Researcher: The target is an SCP2 domain-containing protein from Bacillaceae: MNVTLLQNGTRLNIARGYLSMVAVDNFLKRINHQPVVRILVPNEPVTVLIRNRKDACYLIFSKDKVEFIKEYNGEIDCELSGEEKMIQSILDGKIRLQEAIKLRHVQIECNYRTMLLLESFFWLQRVEG

The starting antibody Fv, numbered sequentially along each chain, is: VH: QVQLVQSGAEVKKPGSSVKVSCKASGGSFDSFTLSWVRQAPGQGLEWMGSINLVLGVPNYAQKFQGRVTITADESTSTAYMELSSLRSEDTAVYYCARNYNRRTDHWGQGTLVTVSS VL: DIQMTQSPSSVSASVGDRVTITCRASQGIEFFLNWYQQKPGKAPKLLIYAASKLQSGVPSRFSGSGSGTDFTLTISSLQPEDFATYYCQQKGITSTFGQGTKVEIK

A model of the two together, with the target as the first chain:
Amino acid sequence: MNVTLLQNGTRLNIARGYLSMVAVDNFLKRINHQPVVRILVPNEPVTVLIRNRKDACYLIFSKDKVEFIKEYNGEIDCELSGEEKMIQSILDGKIRLQEAIKLRHVQIECNYRTMLLLESFFWLQRVEG
Amino acid sequence: QVQLVQSGAEVKKPGSSVKVSCKASGGSFDSFTLSWVRQAPGQGLEWMGSINLVLGVPNYAQKFQGRVTITADESTSTAYMELSSLRSEDTAVYYCARNYNRRTDHWGQGTLVTVSS
Amino acid sequence: DIQMTQSPSSVSASVGDRVTITCRASQGIEFFLNWYQQKPGKAPKLLIYAASKLQSGVPSRFSGSGSGTDFTLTISSLQPEDFATYYCQQKGITSTFGQGTKVEIK
Repeated sequence: MNVTLLQNGTRLNIARGYLSMVAVDNFLKRINHQPVVRILVPNEPVTVLIRNRKDACYLIFSKDKVEFIKEYNGEIDCELSGEEKMIQSILDGKIRLQEAIKLRHVQIECNYRTMLLLESFFWLQRVEG
Repeated sequence: QVQLVQSGAEVKKPGSSVKVSCKASGGSFDSFTLSWVRQAPGQGLEWMGSINLVLGVPNYAQKFQGRVTITADESTSTAYMELSSLRSEDTAVYYCARNYNRRTDHWGQGTLVTVSS
Repeated sequence: DIQMTQSPSSVSASVGDRVTITCRASQGIEFFLNWYQQKPGKAPKLLIYAASKLQSGVPSRFSGSGSGTDFTLTISSLQPEDFATYYCQQKGITSTFGQGTKVEIK
């Protein structure tokens, strides 16, 4: 049974996953309204698996758009794992990605160049704000 | 042309520690992480942990948490794995290996560590 | 940590045979599974990554399939140089290998 915020205002069925997805959705809205950011994306897409304790999603940075996909069977360039609240803080640009990794608030598996690129994308929200 | 060269074989007594080095050369040092994988004689591969050589932040297998310490020295392009409180079952060949985009595509030559009384 | 179970533990086959090795994860790992070949006295060699993608330089007789918890490595026509032990690996931020499958050529 799905319960939506519009129908009865409850967050029980979607709160855990929806809160993570809400932060992703908000990030997508911000970054997709910034075409200059996509100029920095390499010609080949950059795919990021974002994982918390119970949920996973794929964030894909392409020249055309940045998008979220729940099911993806291609290669990924980066896996970012951590508690939902910390992932939200990274996506909102409230903490630098490298700092969160060094403080062990999140774990990451990717090459260093991709990590720097992602940190730049996440920080760009602050420049617009 | 990434090359991974490990330190030489060691013989250790139970209760001591061993520290194996792995020097990376060729290619971009900042483009991958290094894993440590061991293999006891006649046995399978066992993943121990990994480190991003630039960030210096390790991840460990649960079995080894508390006994293994993985570090990196970016200036020398060298990673280290230290295993403490050695037991006879820690006798194994210890490999370092490069991870790139979730695949382990280059392996060091291996370091035999023998733990005997 | 995720457990990886390979089957069979060994297989004896002739040159030209089709060989199939399976790997089962204790929980879903999507497609984040690699296959390795290891010959005696040598370090492992990557064959397949992302469950089904062939590593550069690996002969096309090797193929991989599966997702979720059940994965398969297939050697379509066994060659003499394919005598080896094969390992699956789930690879994420941490990793686990299967126990290995020894392929012996008659």

Modeller: All structures and binding changes here are computed predictions for each variant, not measurements.

Researcher: Would heavy L55N with light F32Y be a gain or a loss for binding?

Modeller: A large predicted loss. In the parent, heavy L55 rests against target I101 and Y112, and light F32 against target L49 and I76. The variant has no reliable placement. Both replacements add polarity at hydrophobic contacts, so either could be responsible.

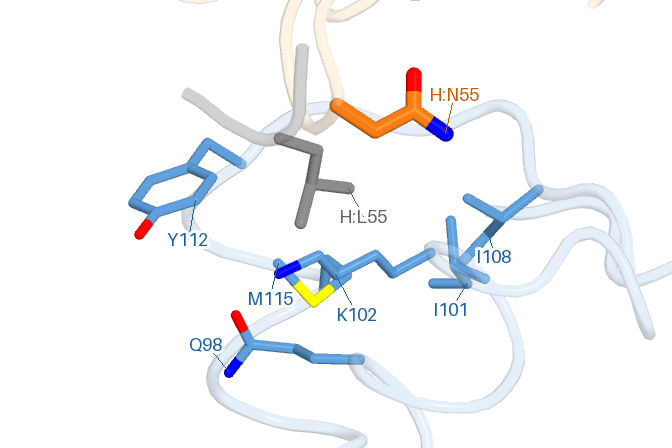
Heavy L55N, old side chain gray and new orange, with target residues including I101, Y112 and M115 in blue. In every panel, a dashed line is a polar contact in that particular model; some don't hold up in repeat predictions, and the text doesn't count them.

Researcher: Could heavy V54F weaken the interaction?

Modeller: Unlikely; predicted binding stays similar. Valine touches target Y112, and phenylalanine also reaches N111 and M115. However, heavy T33 loses its hydrogen bond to target E109 and heavy L55 leaves target Y112, perhaps cancelling the benefit. The parent stays.

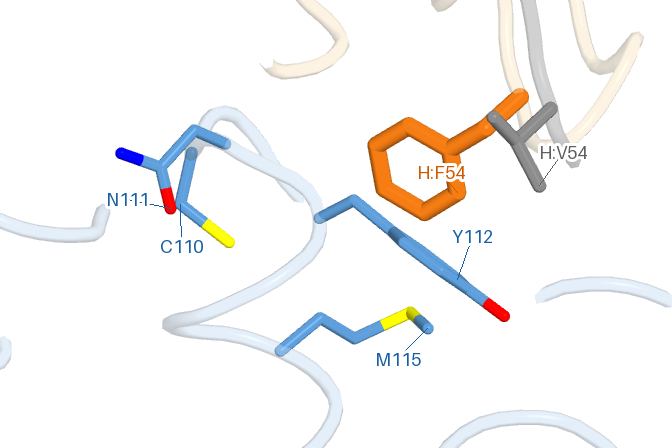
Heavy V54F with target N111, Y112 and M115.

Researcher: Explain whether light K53F gains or loses affinity compared with the parent.

Modeller: It loses a great deal of predicted affinity. The lysine only grazes target E75, so contacts hardly explain why the variant has no dependable pose. Its charge or polarity may matter beside that acid.

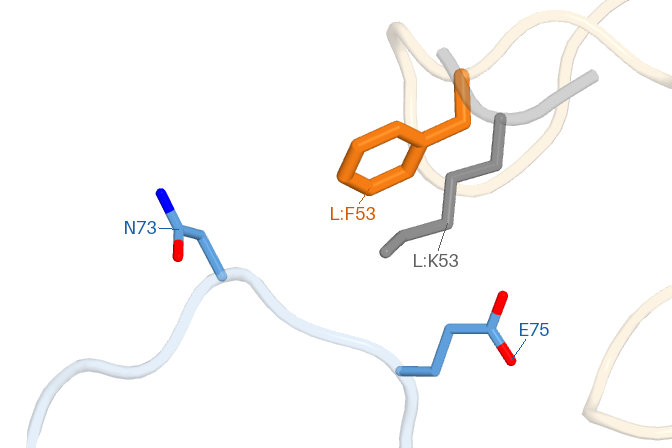
Light K53F with target N73 and E75.

Researcher: Would light I93R hurt how this binder sticks?

Modeller: Yes, it's predicted to hurt badly. Isoleucine lies against target strand residues E79, S81, Q107, I108 and E109. With arginine, no convincing pose emerges. Despite the nearby acids, this spot may need a compact, nonpolar side chain.

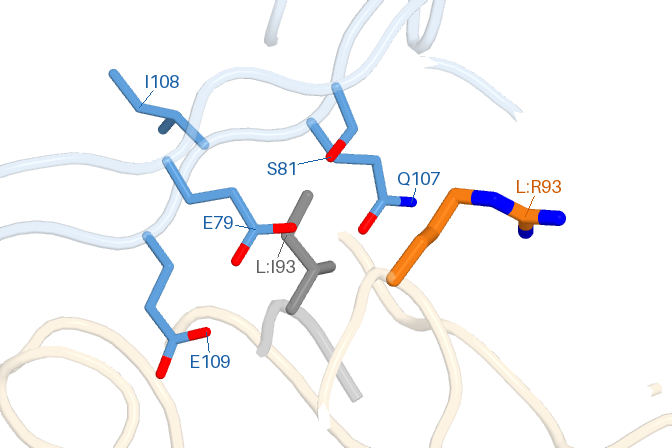
Light I93R with target E79, S81, Q107 and E109.

Researcher: Would heavy R102W and R103H with light K91Q be a gain or a loss?

Modeller: A large predicted loss. The original residues form salt bridges with target E79, E75 and E109, respectively, and the variant's placement is uncertain. Stripping positive charge from opposite this acidic patch is a plausible cause, though no replacement is tested alone.

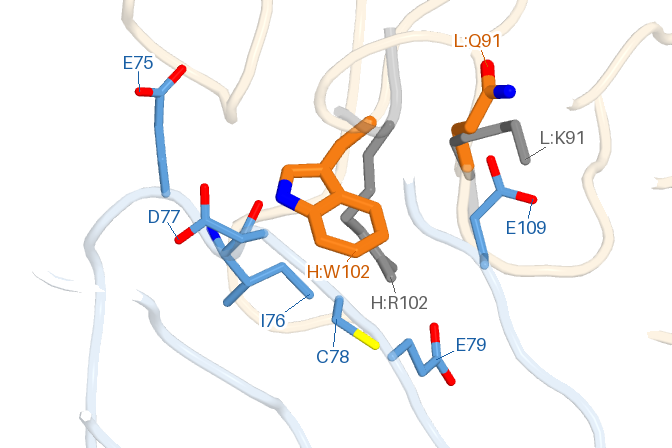
Heavy R102W and light K91Q, laid onto the parent's pose, with target I76, E79 and E109.

Researcher: Could heavy P58Y and N59T weaken the interaction?

Modeller: Yes, they are expected to weaken it. Tyrosine leans on target R104 where proline's backbone makes a hydrogen bond, and threonine only brushes target Q107 where asparagine bonds to it. Heavy T33 also loses its bond to target E109. The new packing apparently cannot repay those bonds.

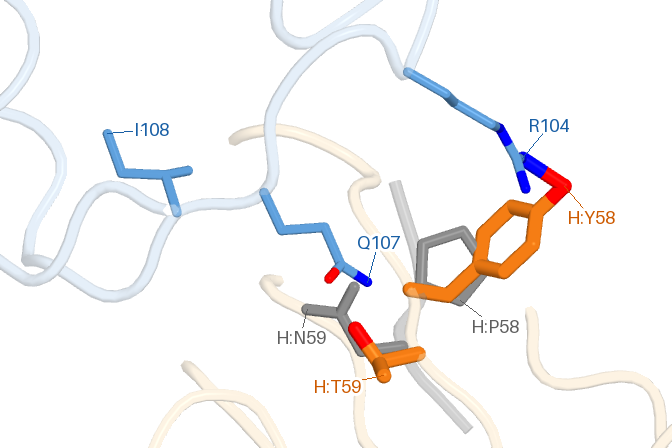
Heavy P58Y and N59T with target R104, Q107 and I108.

Researcher: Does heavy V54Y with light Y49K and K53Q gain or lose affinity?

Modeller: It loses predicted affinity sharply, with no trustworthy pose. In the parent, heavy V54 touches target Y112, while light Y49 lies against and hydrogen-bonds to target E75, which light K53 skims. Losing light Y49 could matter, but this step cannot separate the replacements.

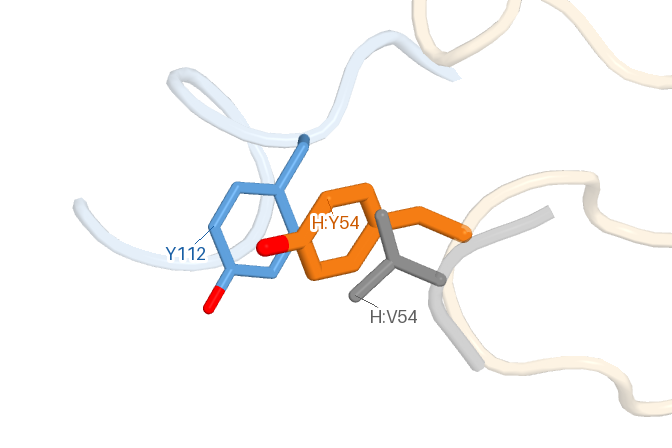
Heavy V54Y with target Y112.

Researcher: Would heavy S31Q hurt binding?

Modeller: No, it's predicted to help. Serine scarcely reaches target N111, whereas glutamine hydrogen-bonds to it through its own backbone. That suggests the loop sits better, without necessarily needing glutamine's amide. This variant becomes the parent.

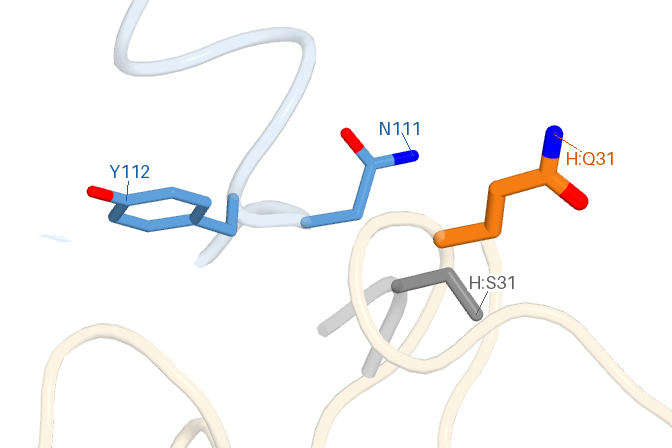
Heavy S31Q with target N111 and Y112.

Researcher: Would heavy F32G, L55F and V57Y be a gain or a loss?

Modeller: A predicted gain, and all are carried forward. Heavy L55 touches only target Y112 in this parent, while phenylalanine also reaches I101, I108 and M115, plausibly filling that hydrophobic patch better. Heavy Y57 keeps target R104, trades I101 for Q107 and bonds to the I108 backbone. Heavy position 32 makes little contact either way.

The pose shifts, adding a bond from heavy N52 to target I108's backbone but breaking salt bridges from heavy R102 and light E30. No single replacement can take the credit.

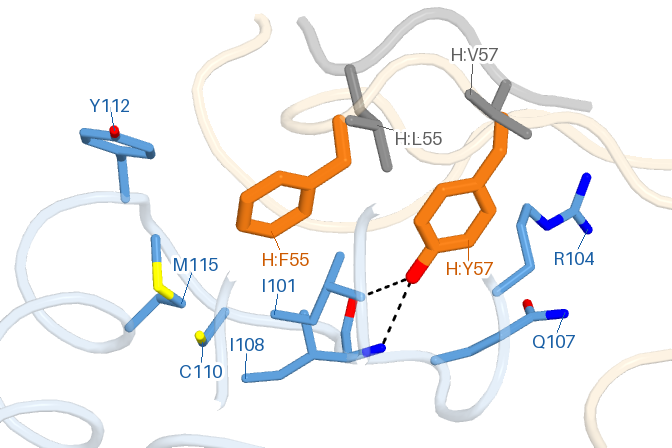
Heavy L55F and V57Y, the old binder laid onto the new pose, with target I101, R104, I108, Y112 and M115.

Researcher: Could heavy G32Y, N99S and R102K weaken the interaction?

Modeller: Yes, modelled binding is much weaker. Heavy R102 lies against target L49 and I76 and hydrogen-bonds to target Y58. Lysine keeps I76 but exchanges the others for salt bridges with target E79 and E109. Heavy positions 32 and 99 make little contact before or after. The pose moves, and heavy T33 and Y57 lose hydrogen bonds, so extra charge pairing seems insufficient.

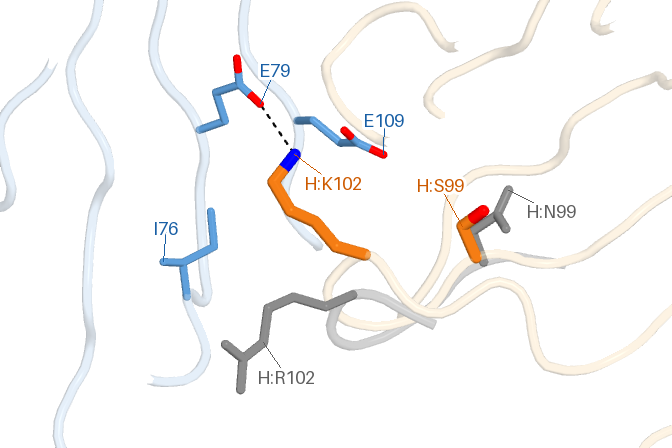
Heavy R102K and N99S, the old binder laid onto the new pose, with target I76, E79 and E109.

Researcher: Explain whether heavy N52I, Y57V and N101V together gain or lose affinity.

Modeller: They lose predicted affinity by a wide margin. Heavy N52 and Y57 hydrogen-bond to target I108's backbone, and heavy N101 to target E75. Their nonpolar replacements instead touch target Q107, I101 and I76, respectively. Heavy V101 also gains a backbone bond to target E109, but the lost side-chain bonds may count for more.

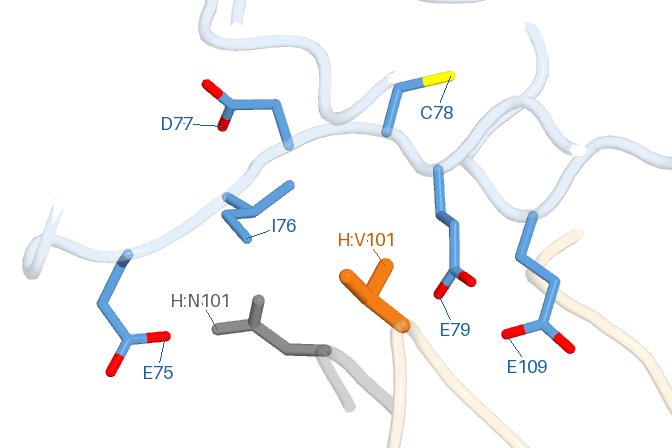
Heavy N101V with target E75, I76 and E109.

Researcher: Would heavy Q31S with light K53Y hurt binding?

Modeller: Yes, it's predicted to hurt severely, leaving no reliable pose. In the parent, heavy Q31 rests on target N111 and light K53 hydrogen-bonds to target N73. The resemblance to light K53F suggests that an aromatic ring suits this polar spot poorly.

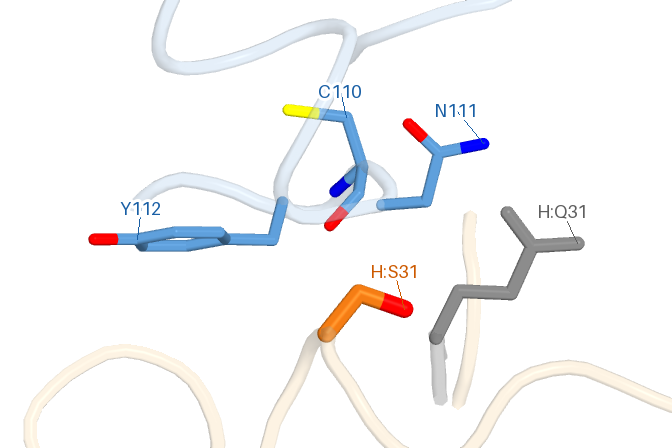
Heavy Q31S with target C110, N111 and Y112.

Researcher: Would heavy Q31S and L53R with light E30G be a gain or a loss?

Modeller: A predicted gain, making this the parent, though the contacts don't explain it. Heavy position 31 loosens its contact with target N111, as does light position 30 with target K54. Heavy position 53 has no consistent contact either way, and heavy Y57 loses its bond to target I108. Since heavy Q31S is tolerated here, light K53Y looks the likelier cause of the previous loss.

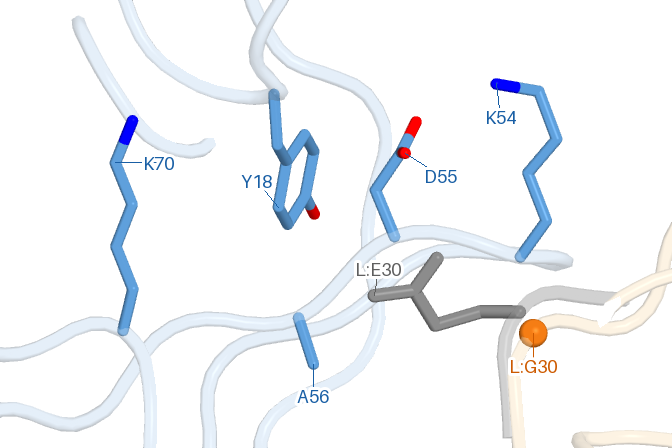
Light E30G with target K54, D55 and A56.

Researcher: Could heavy G32L and Y57V weaken the interaction?

Modeller: Unlikely; they are predicted to strengthen it, and both are kept. Where glycine has no lasting contact, leucine nestles against target C110, Y112 and M115 and pairs backbones with C110. Nearby, heavy D30 and S31 gain bonds to target Y112 and N111. Valine keeps target R104 but gives up I101, and heavy T33 and N52 lose hydrogen bonds. Leucine may anchor the loop on the hydrophobic patch, although its effect isn't isolated.

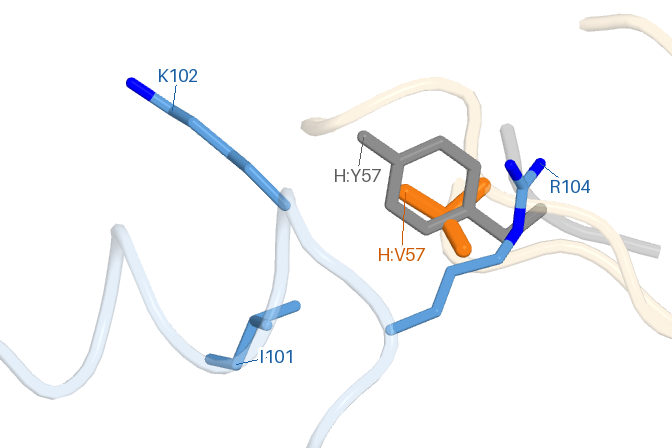
Heavy Y57V with target I101, K102 and R104.

Researcher: Does heavy R103Y gain or lose affinity against the parent?

Modeller: It loses predicted affinity. Arginine only grazes target E75, and tyrosine finds no steady partner. The pose shifts: heavy D30 and T33 gain hydrogen bonds, but heavy S31, L32 and N99 lose theirs to target N111, C110 and E109. Arginine's charge may help orient the binder.

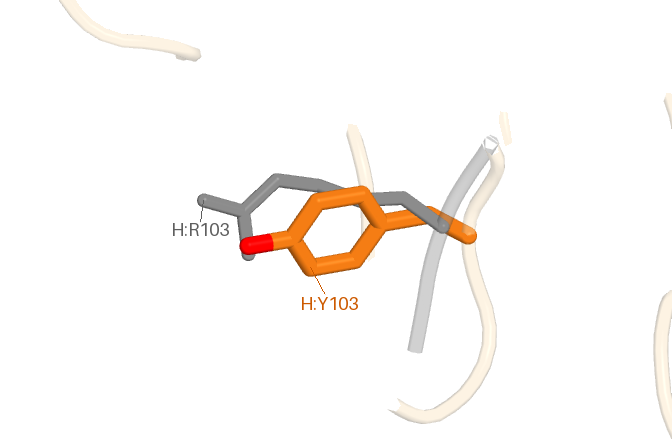
Heavy R103Y, with the old binder laid onto the new pose and no target residue close enough to draw.

Researcher: Which design is best overall?

Modeller: The one from step fourteen, with a confidently modelled interface and far better predicted binding than the start. Its net replacements are heavy F32L, L53R and L55F, and light E30G: VH: QVQLVQSGAEVKKPGSSVKVSCKASGGSFDSLTLSWVRQAPGQGLEWMGSINRVFGVPNYAQKFQGRVTITADESTSTAYMELSSLRSEDTAVYYCARNYNRRTDHWGQGTLVTVSS VL: DIQMTQSPSSVSASVGDRVTITCRASQGIGFFLNWYQQKPGKAPKLLIYAASKLQSGVPSRFSGSGSGTDFTLTISSLQPEDFATYYCQQKGITSTFGQGTKVEIK

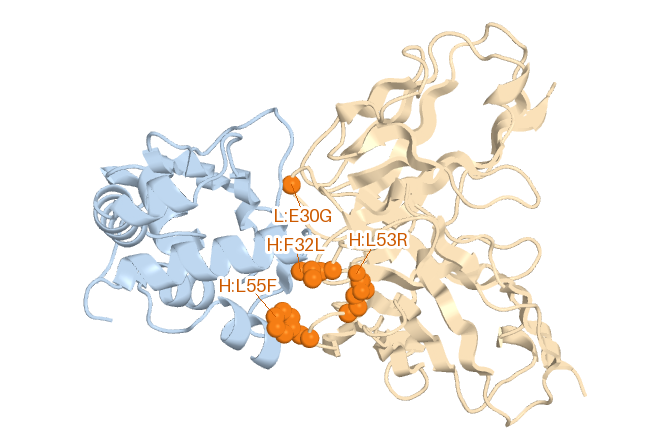
The final complex, target pale blue and binder pale orange, with side chains that differ from the start as orange spheres.

Researcher: What does this target want from a binder?

Modeller: The predictions favor hydrophobic side chains, heavy L32 and F55, on the target patch around I101, Y112 and M115, with backbone pairing to target C110 and Y112. These arrive alongside other replacements, so their individual value is inferred. Nonpolar packing also appears useful from light F32 on target L49 and light I93 on target S81 and Q107.

Around that, they favor keeping polar partners: light K91 for target E79 and E109, light Y49 and heavy N101 for target E75, light K53 for target N73, and heavy N59 for target Q107. Heavy R102 and R103 look best retained.

The clearest things to avoid are aromatic rings at light 53, arginine at light 93 and tyrosine at heavy 103. Combinations that make the hydrophobic contacts polar, or remove positive charge facing the target's acids, are also predicted to bind much worse.